# Editing a two-helix minibinder against a DUF937 protein

The binder covered a surface of helices and loops on a DUF937 domain-containing protein from Acidimicrobiales, where methionines and a tyrosine lay near several aspartates. Nothing was measured: all structures and binding effects were computational predictions.

Target sequence: MDLRDAFGDGTGLLDQVVALIRRDGLMDLIGGLNQVGADDQTTSWMGPGANEPVSADRVRDALGPTRSQEIATALGVSTDDVAAGMARLLPLVVDRLTPDGTYPDDERLDSTDLSDIDLVALLGPG

Starting binder, 64 residues: SEEERKKEIREILEDIQWALMFATLRLNEFVKRHGGGPAEIAKEIIEKLKKLVRELYNIYKALA

Predicted starting complex, target first:
Amino acid sequence: MDLRDAFGDGTGLLDQVVALIRRDGLMDLIGGLNQVGADDQTTSWMGPGANEPVSADRVRDALGPTRSQEIATALGVSTDDVAAGMARLLPLVVDRLTPDGTYPDDERLDSTDLSDIDLVALLGPG
Amino acid sequence: SEEERKKEIREILEDIQWALMFATLRLNEFVKRHGGGPAEIAKEIIEKLKKLVRELYNIYKALA
Repeated sequence: MDLRDAFGDGTGLLDQVVALIRRDGLMDLIGGLNQVGADDQTTSWMGPGANEPVSADRVRDALGPTRSQEIATALGVSTDDVAAGMARLLPLVVDRLTPDGTYPDDERLDSTDLSDIDLVALLGPG
Repeated sequence: SEEERKKEIREILEDIQWALMFATLRLNEFVKRHGGGPAEIAKEIIEKLKKLVRELYNIYKALA
């Protein structure tokens, strides 16, 4: 699926993910994913190997309807688009925030360079 | 204050959840490299850690 029609260069989606993590905390999001059965996926994102993909449905369930709609409204997209985009983006963001067995504190999010994520490629076809 | 105490215990619970998830990661890597009895033991521990992380998350959310 090509999400570039919904998100353009992807910077808006990344900004929303960062804002969500800053507002609610990374463990809130990770724990929600664990509750809906994505334990293996979230654990893989913290490790050195390949990141296991998470389904858009699991992301939608973890995010809940209120947060999904807030992000959708902010970006002018559907909640389906939010779930699909976040499913692609979250593994990379989490991986960046949890290097070498360290977990984030309040300053990690500000000091972590997320600009090397190729958002156009991430959100492209397929 | 009560707000300060809630913030402190929430931070401790976050730390515990992260530590358990990193322990799970390490055990998963062991299972990828090895088989036999030790790998079956590691898989059992992994499932217990996953369950505990989920239970701690429920407490963590209740303190929000």

Edited residues belong to the binder, and the partners they touch belong to the target. Each trial began from the best design so far.

## 1. p.Glu14Pro/p.Phe22Lys/p.Arg54Leu/p.Tyr57Phe

On the first helix, Glu14 touched the target's Met27, and Phe22 covered Met46 and the Gly101–Tyr103 loop. On the second, Arg54 bonded to Asn34, Gln35 and Asp39, while Tyr57 lay across Gly31 and Gly32 and hydrogen-bonded to the Asp28 backbone.

The binder bearing these edits was predicted to fall far short of the start. The pose shifted, Lys22 lacked a steady partner, and Leu54 and Phe57 kept only packing contacts. Lost polar bonds or a helix strained by proline could have been responsible.

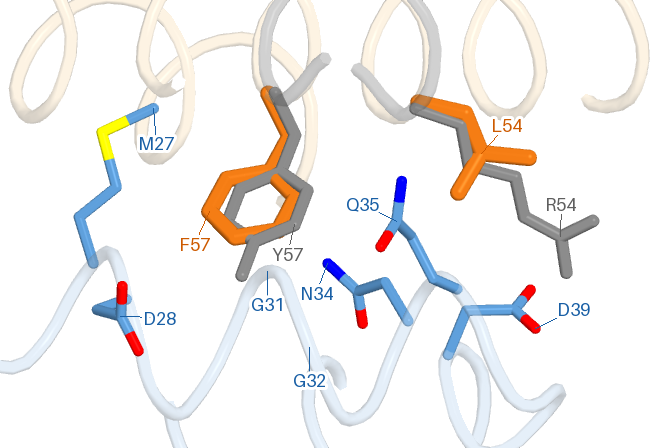
p.Tyr57Phe/p.Arg54Leu near target Asp28, Gln35 and Asp39, with old side chains gray, new ones orange and target residues blue. Throughout, dashed lines are the polar contacts of just the one model drawn; the text follows the consensus of the predictions, so the two can differ.

## 2. p.Met21Leu/p.Arg54Gln

Met21 rested against the target's Ile30 and Met46, and Arg54 formed a salt bridge with Asp39. With these edits, the modelled grip was worse. Leu21 touched Met27 instead, and Gln54 held no steady contact. Both replacements probably lacked the reach of the originals.

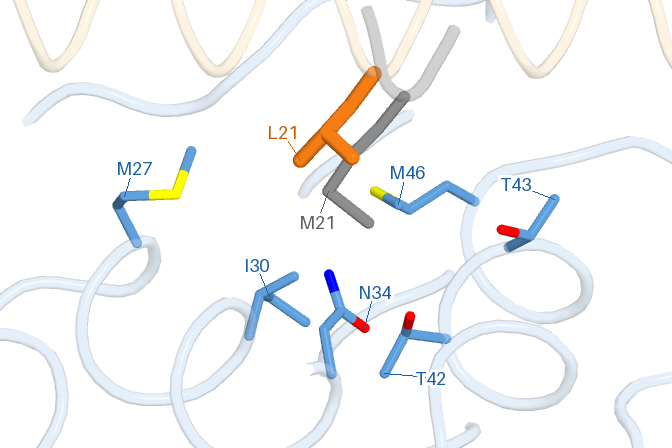
p.Met21Leu near target Met27, Ile30 and Met46.

## 3. p.Tyr57Arg

Tyr57 spanned the target helix from Asp28 to Gln35. This edit counted as a heavy loss for predicted binding, and the binder could not be placed reliably. Glycines leave a flat patch on a helix, which probably suited a ring better than a flexible, charged chain.

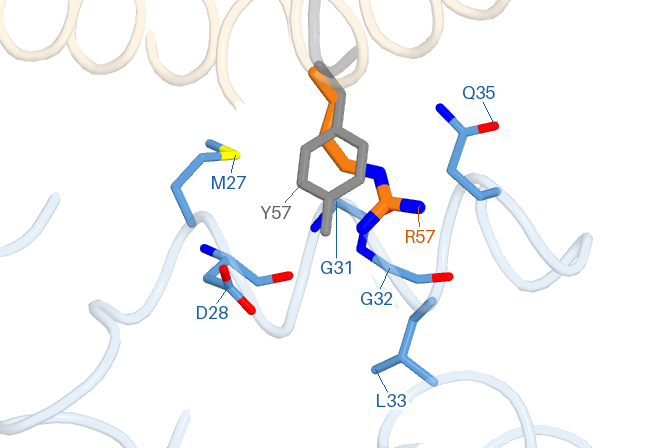
p.Tyr57Arg, overlaid on the earlier pose, near target Asp28, Gly31 and Gly32.

## 4. p.Phe22Tyr/p.Glu29Gly/p.Tyr57Leu/p.Asn58Gln

Phe22 met the target's Met46 and nearby loop, Glu29 had no steady partner, Tyr57 covered the glycines, and Asn58 grazed Gln35. The variant greatly underperformed the start in the prediction, with no dependable pose. Losing Tyr57 was a plausible cause, though the other edits could have contributed.

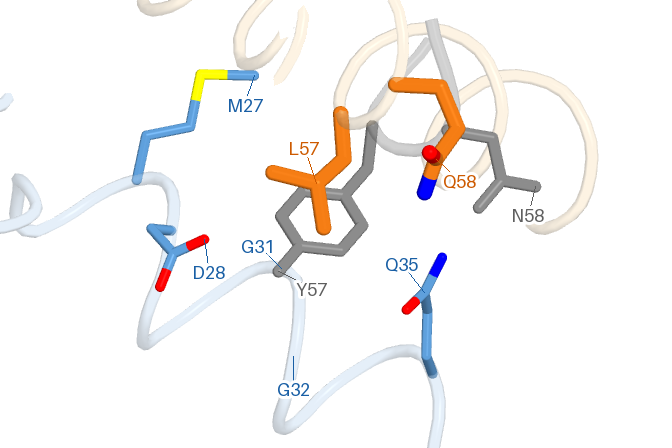
p.Tyr57Leu/p.Asn58Gln near target Gly31, Gly32 and Gln35.

## 5. p.Glu14Gln

Glu14 leaned on the target's Met27. With glutamine there, the binder was expected to hold less well. Gln14 also reached Tyr103, but the binder's Phe22 lost Thr102 and Tyr103, and its Trp18 lost Pro104. Those shifts did not clearly explain the decline.

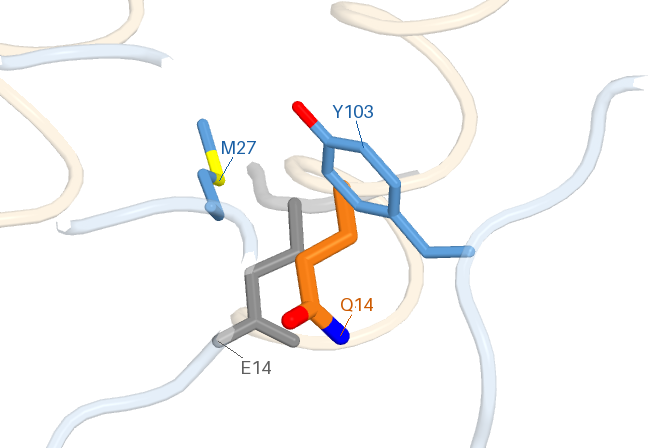
p.Glu14Gln near target Met27 and Tyr103.

## 6. p.Lys50Gly/p.Tyr57Trp

Lys50 formed a salt bridge with the target's Asp40, and Tyr57 lay over Gly31 and Gly32. The pair was a large setback for computed binding and left the placement uncertain. Glycine removed a charge and may have loosened the helix, while tryptophan may have been too bulky.

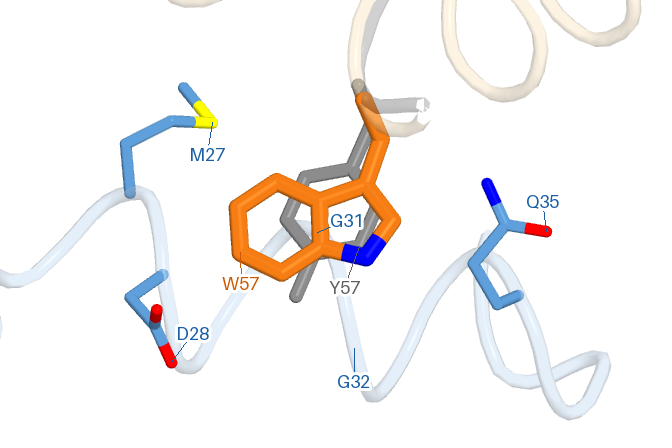
p.Tyr57Trp, overlaid on the earlier pose, near target Gly31, Gly32 and Gln35.

## 7. p.Glu29Ala

Glu29, on the first helix, made no lasting target contact. The binder bearing alanine was predicted to underperform the start. Ala29 had no steady partner either, so contacts offered no explanation.

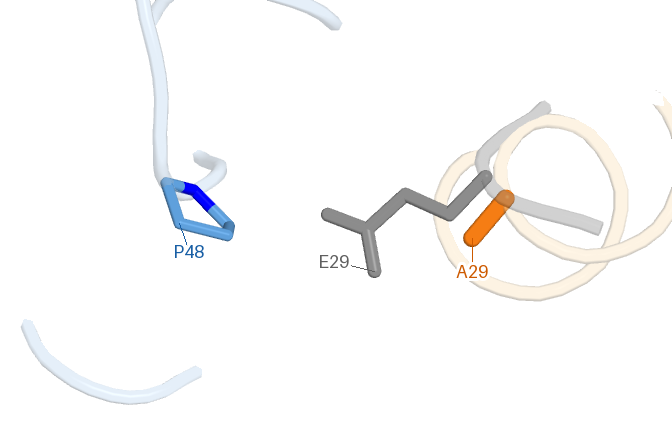
p.Glu29Ala near target Pro48.

## 8. p.Arg54Asn/p.Tyr57Leu

Arg54 and Tyr57 together engaged the target from Asp28 to Asp39. With these edits, the predicted hold was far worse, and no trustworthy pose emerged. Asparagine could not supply the salt bridge, and leucine lacked both ring and hydroxyl, so either might have mattered.

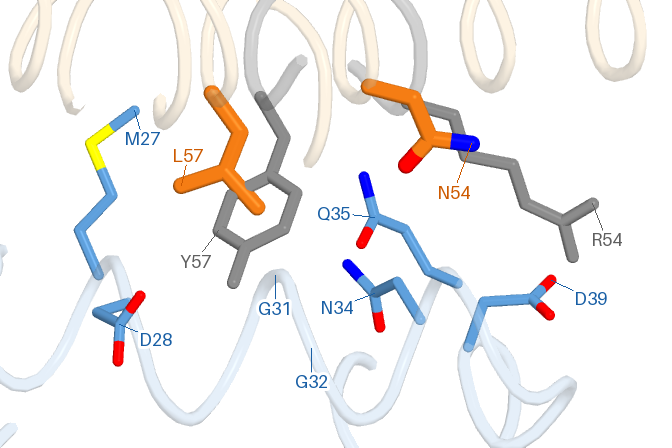
p.Tyr57Leu/p.Arg54Asn near target Asp28, Gln35 and Asp39.

## 9. p.Gln17Met/p.Leu25Asn

Gln17 touched the target's Met27, and Leu25 sat against Thr43 and Gly47. This pair was a winner for predicted binding and was carried forward.

Met17 stayed against Met27, Asn25 hydrogen-bonded to the Thr43 backbone, and the binder's Trp18 gained a bond to the Gly101 backbone. A greasier partner for methionine and an amide for exposed backbone both made chemical sense, but neither edit was tested alone.

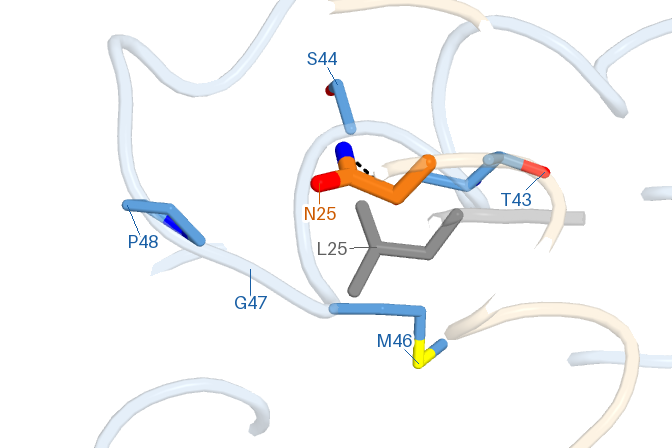
p.Leu25Asn near target Thr43, Met46 and Gly47.

## 10. p.Phe22Lys

Phe22 now touched only the target's Met46 and Gly101. The binder bearing lysine outperformed the best design so far in the prediction and replaced it.

Lys22 hydrogen-bonded to the Gly101 backbone, suggesting that this loop edge suited a long side chain with a polar tip. The same edit had appeared in trial 1, where its companions or the different background may have hidden its value.

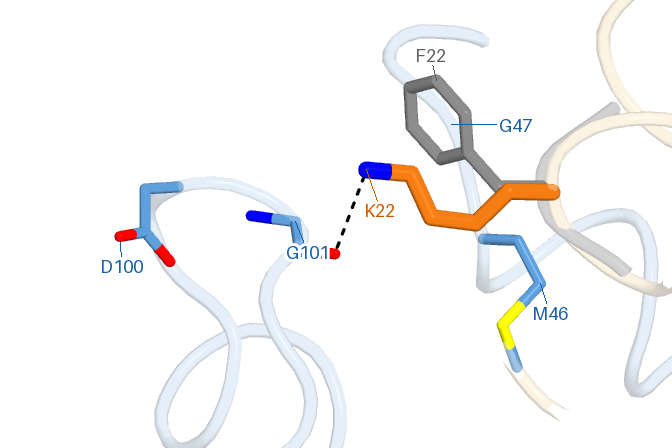
p.Phe22Lys near target Met46, Asp100 and Gly101.

## 11. p.Thr24Gln/p.Arg26His/p.Asn28Lys/p.Glu29Arg

Thr24 touched the target's Thr43 and Asn28 brushed it, while Arg26 and Glu29 had no steady partners. With these edits, the modelled grip improved, and all were kept.

Lys28 formed a salt bridge with Asp40 and a hydrogen bond to Thr43. Gln24 only skimmed Thr43, and His26 and Arg29 stayed unengaged. The new charge pair was a likely contributor, although it was not isolated.

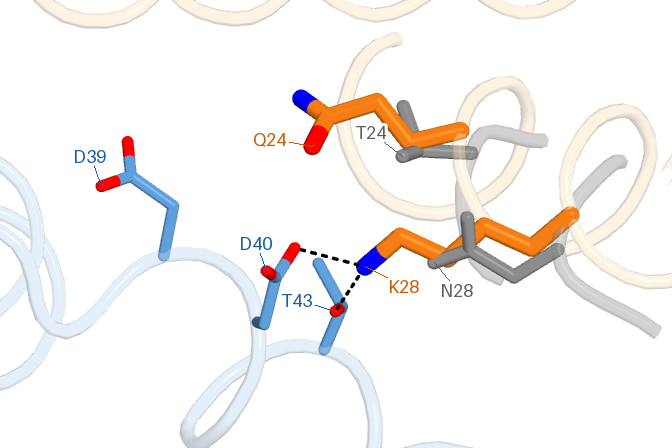
p.Asn28Lys/p.Thr24Gln near target Asp39, Asp40 and Thr43.

## 12. p.Lys61Asp

Lys61, near the binder's C-terminus, formed a salt bridge with the target's Asp28. The edit was about neutral for predicted binding and was not kept. Asp61 put like charges together, but the binder's Tyr57 gained a hydrogen bond to Asp28. That may have compensated, or this peripheral bridge may have contributed little.

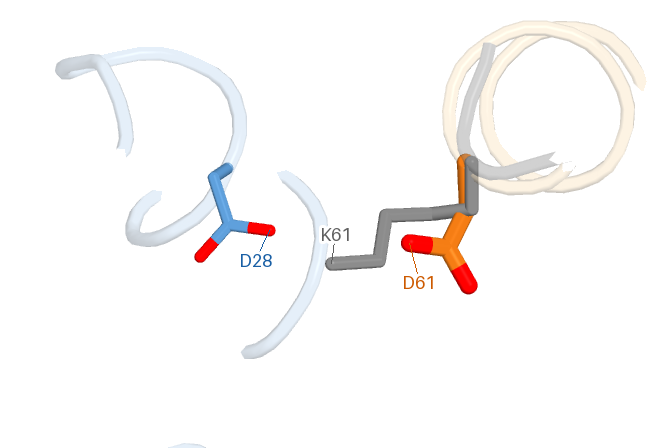
p.Lys61Asp near target Asp28.

## 13. p.Arg5Ala/p.Ile9Met

Arg5 and Ile9, early in the first helix, had no steady target contacts. The variant was predicted to perform like the best design so far and was not adopted. The replacements also stayed off the interface, which probably explained the tolerance.

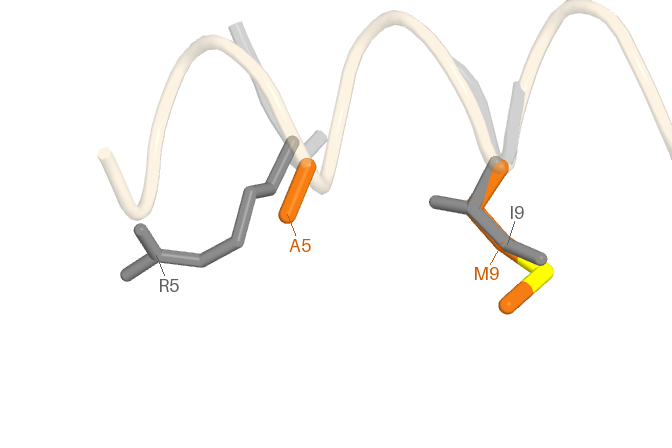
p.Arg5Ala/p.Ile9Met, with no target residue close enough to draw.

## 14. p.Lys7Glu/p.Asp15Ser/p.Met21Val/p.Lys50Glu

Lys7 grazed the target's Asp106, and Asp15 had no steady partner. Met21 nestled among Ile30, Thr42, Thr43 and Met46, and Lys50 paired with Asp40. With these edits, the computed grip was far worse and the pose unreliable. Valine may have underfilled the hollow, and Glu50 would have faced repulsion from Asp39 and Asp40.

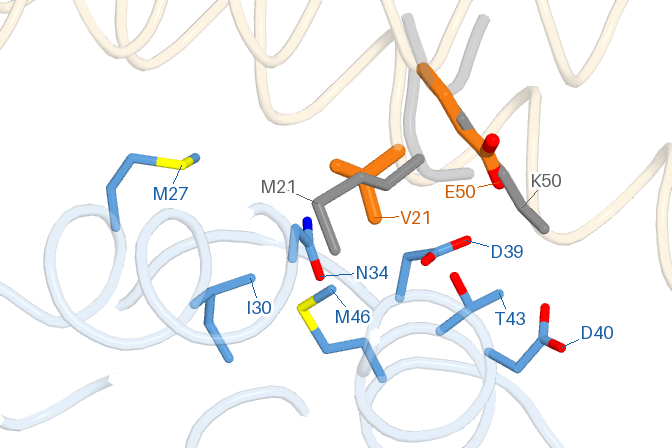
p.Met21Val/p.Lys50Glu near target Ile30, Asp39, Asp40 and Met46.

## 15. p.Gln24Ala

Gln24 made only glancing contact with the target's Thr43. Alanine counted as a loss for predicted binding. It still grazed Thr43, but the binder's Met21 and Lys28 lost their contacts with that residue, and Lys22 lost Met46. Glutamine may have helped position its neighbours.

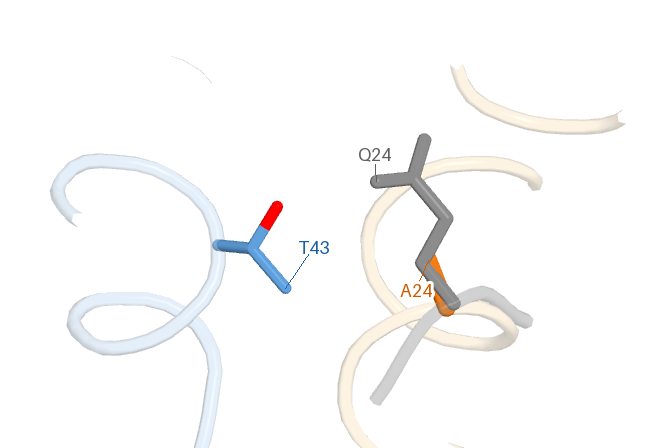
p.Gln24Ala near target Thr43.

## 16. p.Met21Thr/p.Asn25Asp

Met21 filled the hollow beside the target's Ile30 and Met46, and Asn25 bonded to the Thr43 backbone. The variant was predicted to fall far below the best design so far, without a credible pose. Threonine was shorter and more polar, and aspartate could not donate a hydrogen bond as the amide could. Either may have hurt.

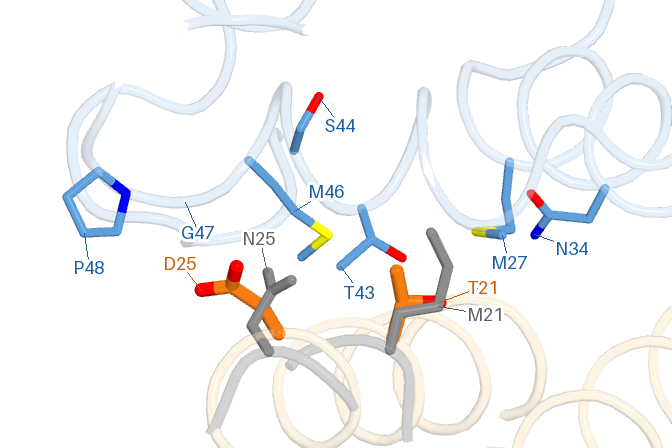
p.Met21Thr/p.Asn25Asp near target Thr43, Met46 and Gly47.

## 17. p.Lys22Arg/p.Asn25Leu/p.Lys28Glu/p.Lys61Glu

Lys22 touched the target's Met46, Asn25 bonded to Thr43, and Lys28 and Lys61 paired with Asp40 and Asp28, respectively. With these edits, the binder was expected to grip far worse.

Arg22 kept Met46 and bonded to the Gly101 backbone, but Leu25 made only faint contacts, and both glutamates faced aspartates. Since an acid at 61 had been tolerated, the edits at 25 and 28 were the likelier causes.

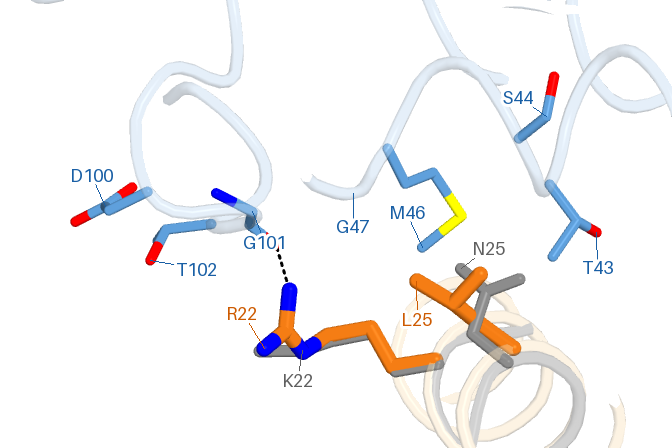
p.Lys22Arg/p.Asn25Leu near target Thr43, Met46 and Gly101.

## 18. p.Lys7Glu/p.Lys50Arg/p.Arg54Ile/p.Asn58Gly

Lys7 brushed the target's Asp106, Lys50 paired with Asp40, Arg54 bonded to Asn34, Gln35 and Asp39, and Asn58 bonded to Gln35. The set was a loser for modelled binding. Arg50 lost the Asp40 bridge, Ile54 only grazed Asn34, and Glu7 and Gly58 had no steady partners. New salt bridges elsewhere apparently did not make up for this polar network.

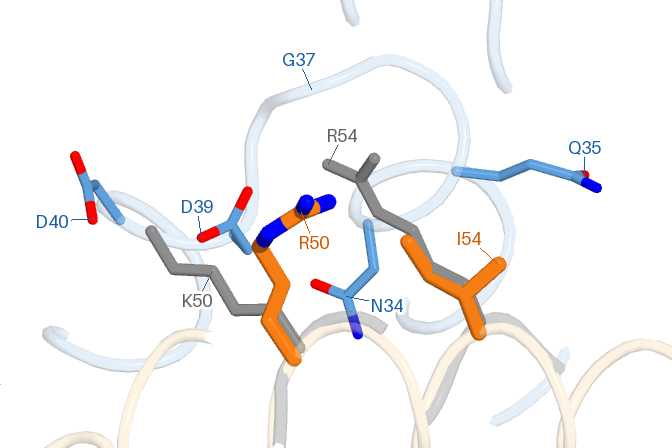
p.Arg54Ile/p.Lys50Arg near target Asn34, Gln35, Asp39 and Asp40.

## 19. p.Met17Leu/p.Trp18Val

Met17 touched the target's Met27. Trp18 lay among Met27, Met46, Thr98 and Tyr103 and bonded to the Gly101 backbone. The binder bearing these edits was predicted to underperform the best design so far. Leu17 retained Met27, but Val18 reached only Tyr103, pointing to the missing indole as the likely cause.

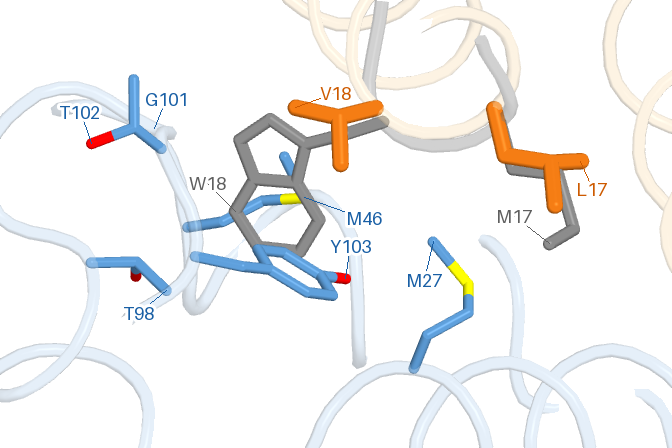
p.Trp18Val/p.Met17Leu near target Met27, Met46, Thr98 and Tyr103.

## The best design

The best design came from trial 11 and carried p.Gln17Met/p.Phe22Lys/p.Thr24Gln/p.Leu25Asn/p.Arg26His/p.Asn28Lys/p.Glu29Arg. It was predicted to bind far better than the start, with a confidently modelled interface.

Final sequence: SEEERKKEIREILEDIMWALMKAQNHLKRFVKRHGGGPAEIAKEIIEKLKKLVRELYNIYKALA

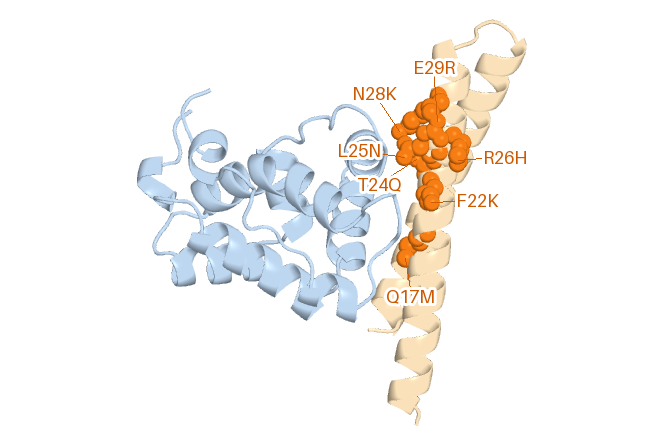
The final complex, with the target pale blue, the binder pale orange and side chains that differ from the start as orange spheres.

## What this target wants

On the binder's first helix, the predictions favored large hydrophobic side chains at the centre: Trp18 and Met21 around the target's Met46, with Met17 against Met27. Toward the edge they favored polar groups: Lys22 near the Gly101 loop, Gln24 and Asn25 beside Thr43, and Lys28 facing Asp40. On the second helix, they favored Tyr57 over the target's glycines, with Lys50 and Arg54 providing positive charge for Asp39 and Asp40.

The predictions argued against smaller side chains at binder positions 18, 21, 24 and 54, acids at 25, 28 and 50, and replacing Tyr57. Much of that evidence came from combined edits, so individual blame remained uncertain. Positions 5, 9 and 61 tolerated the substitutions tried.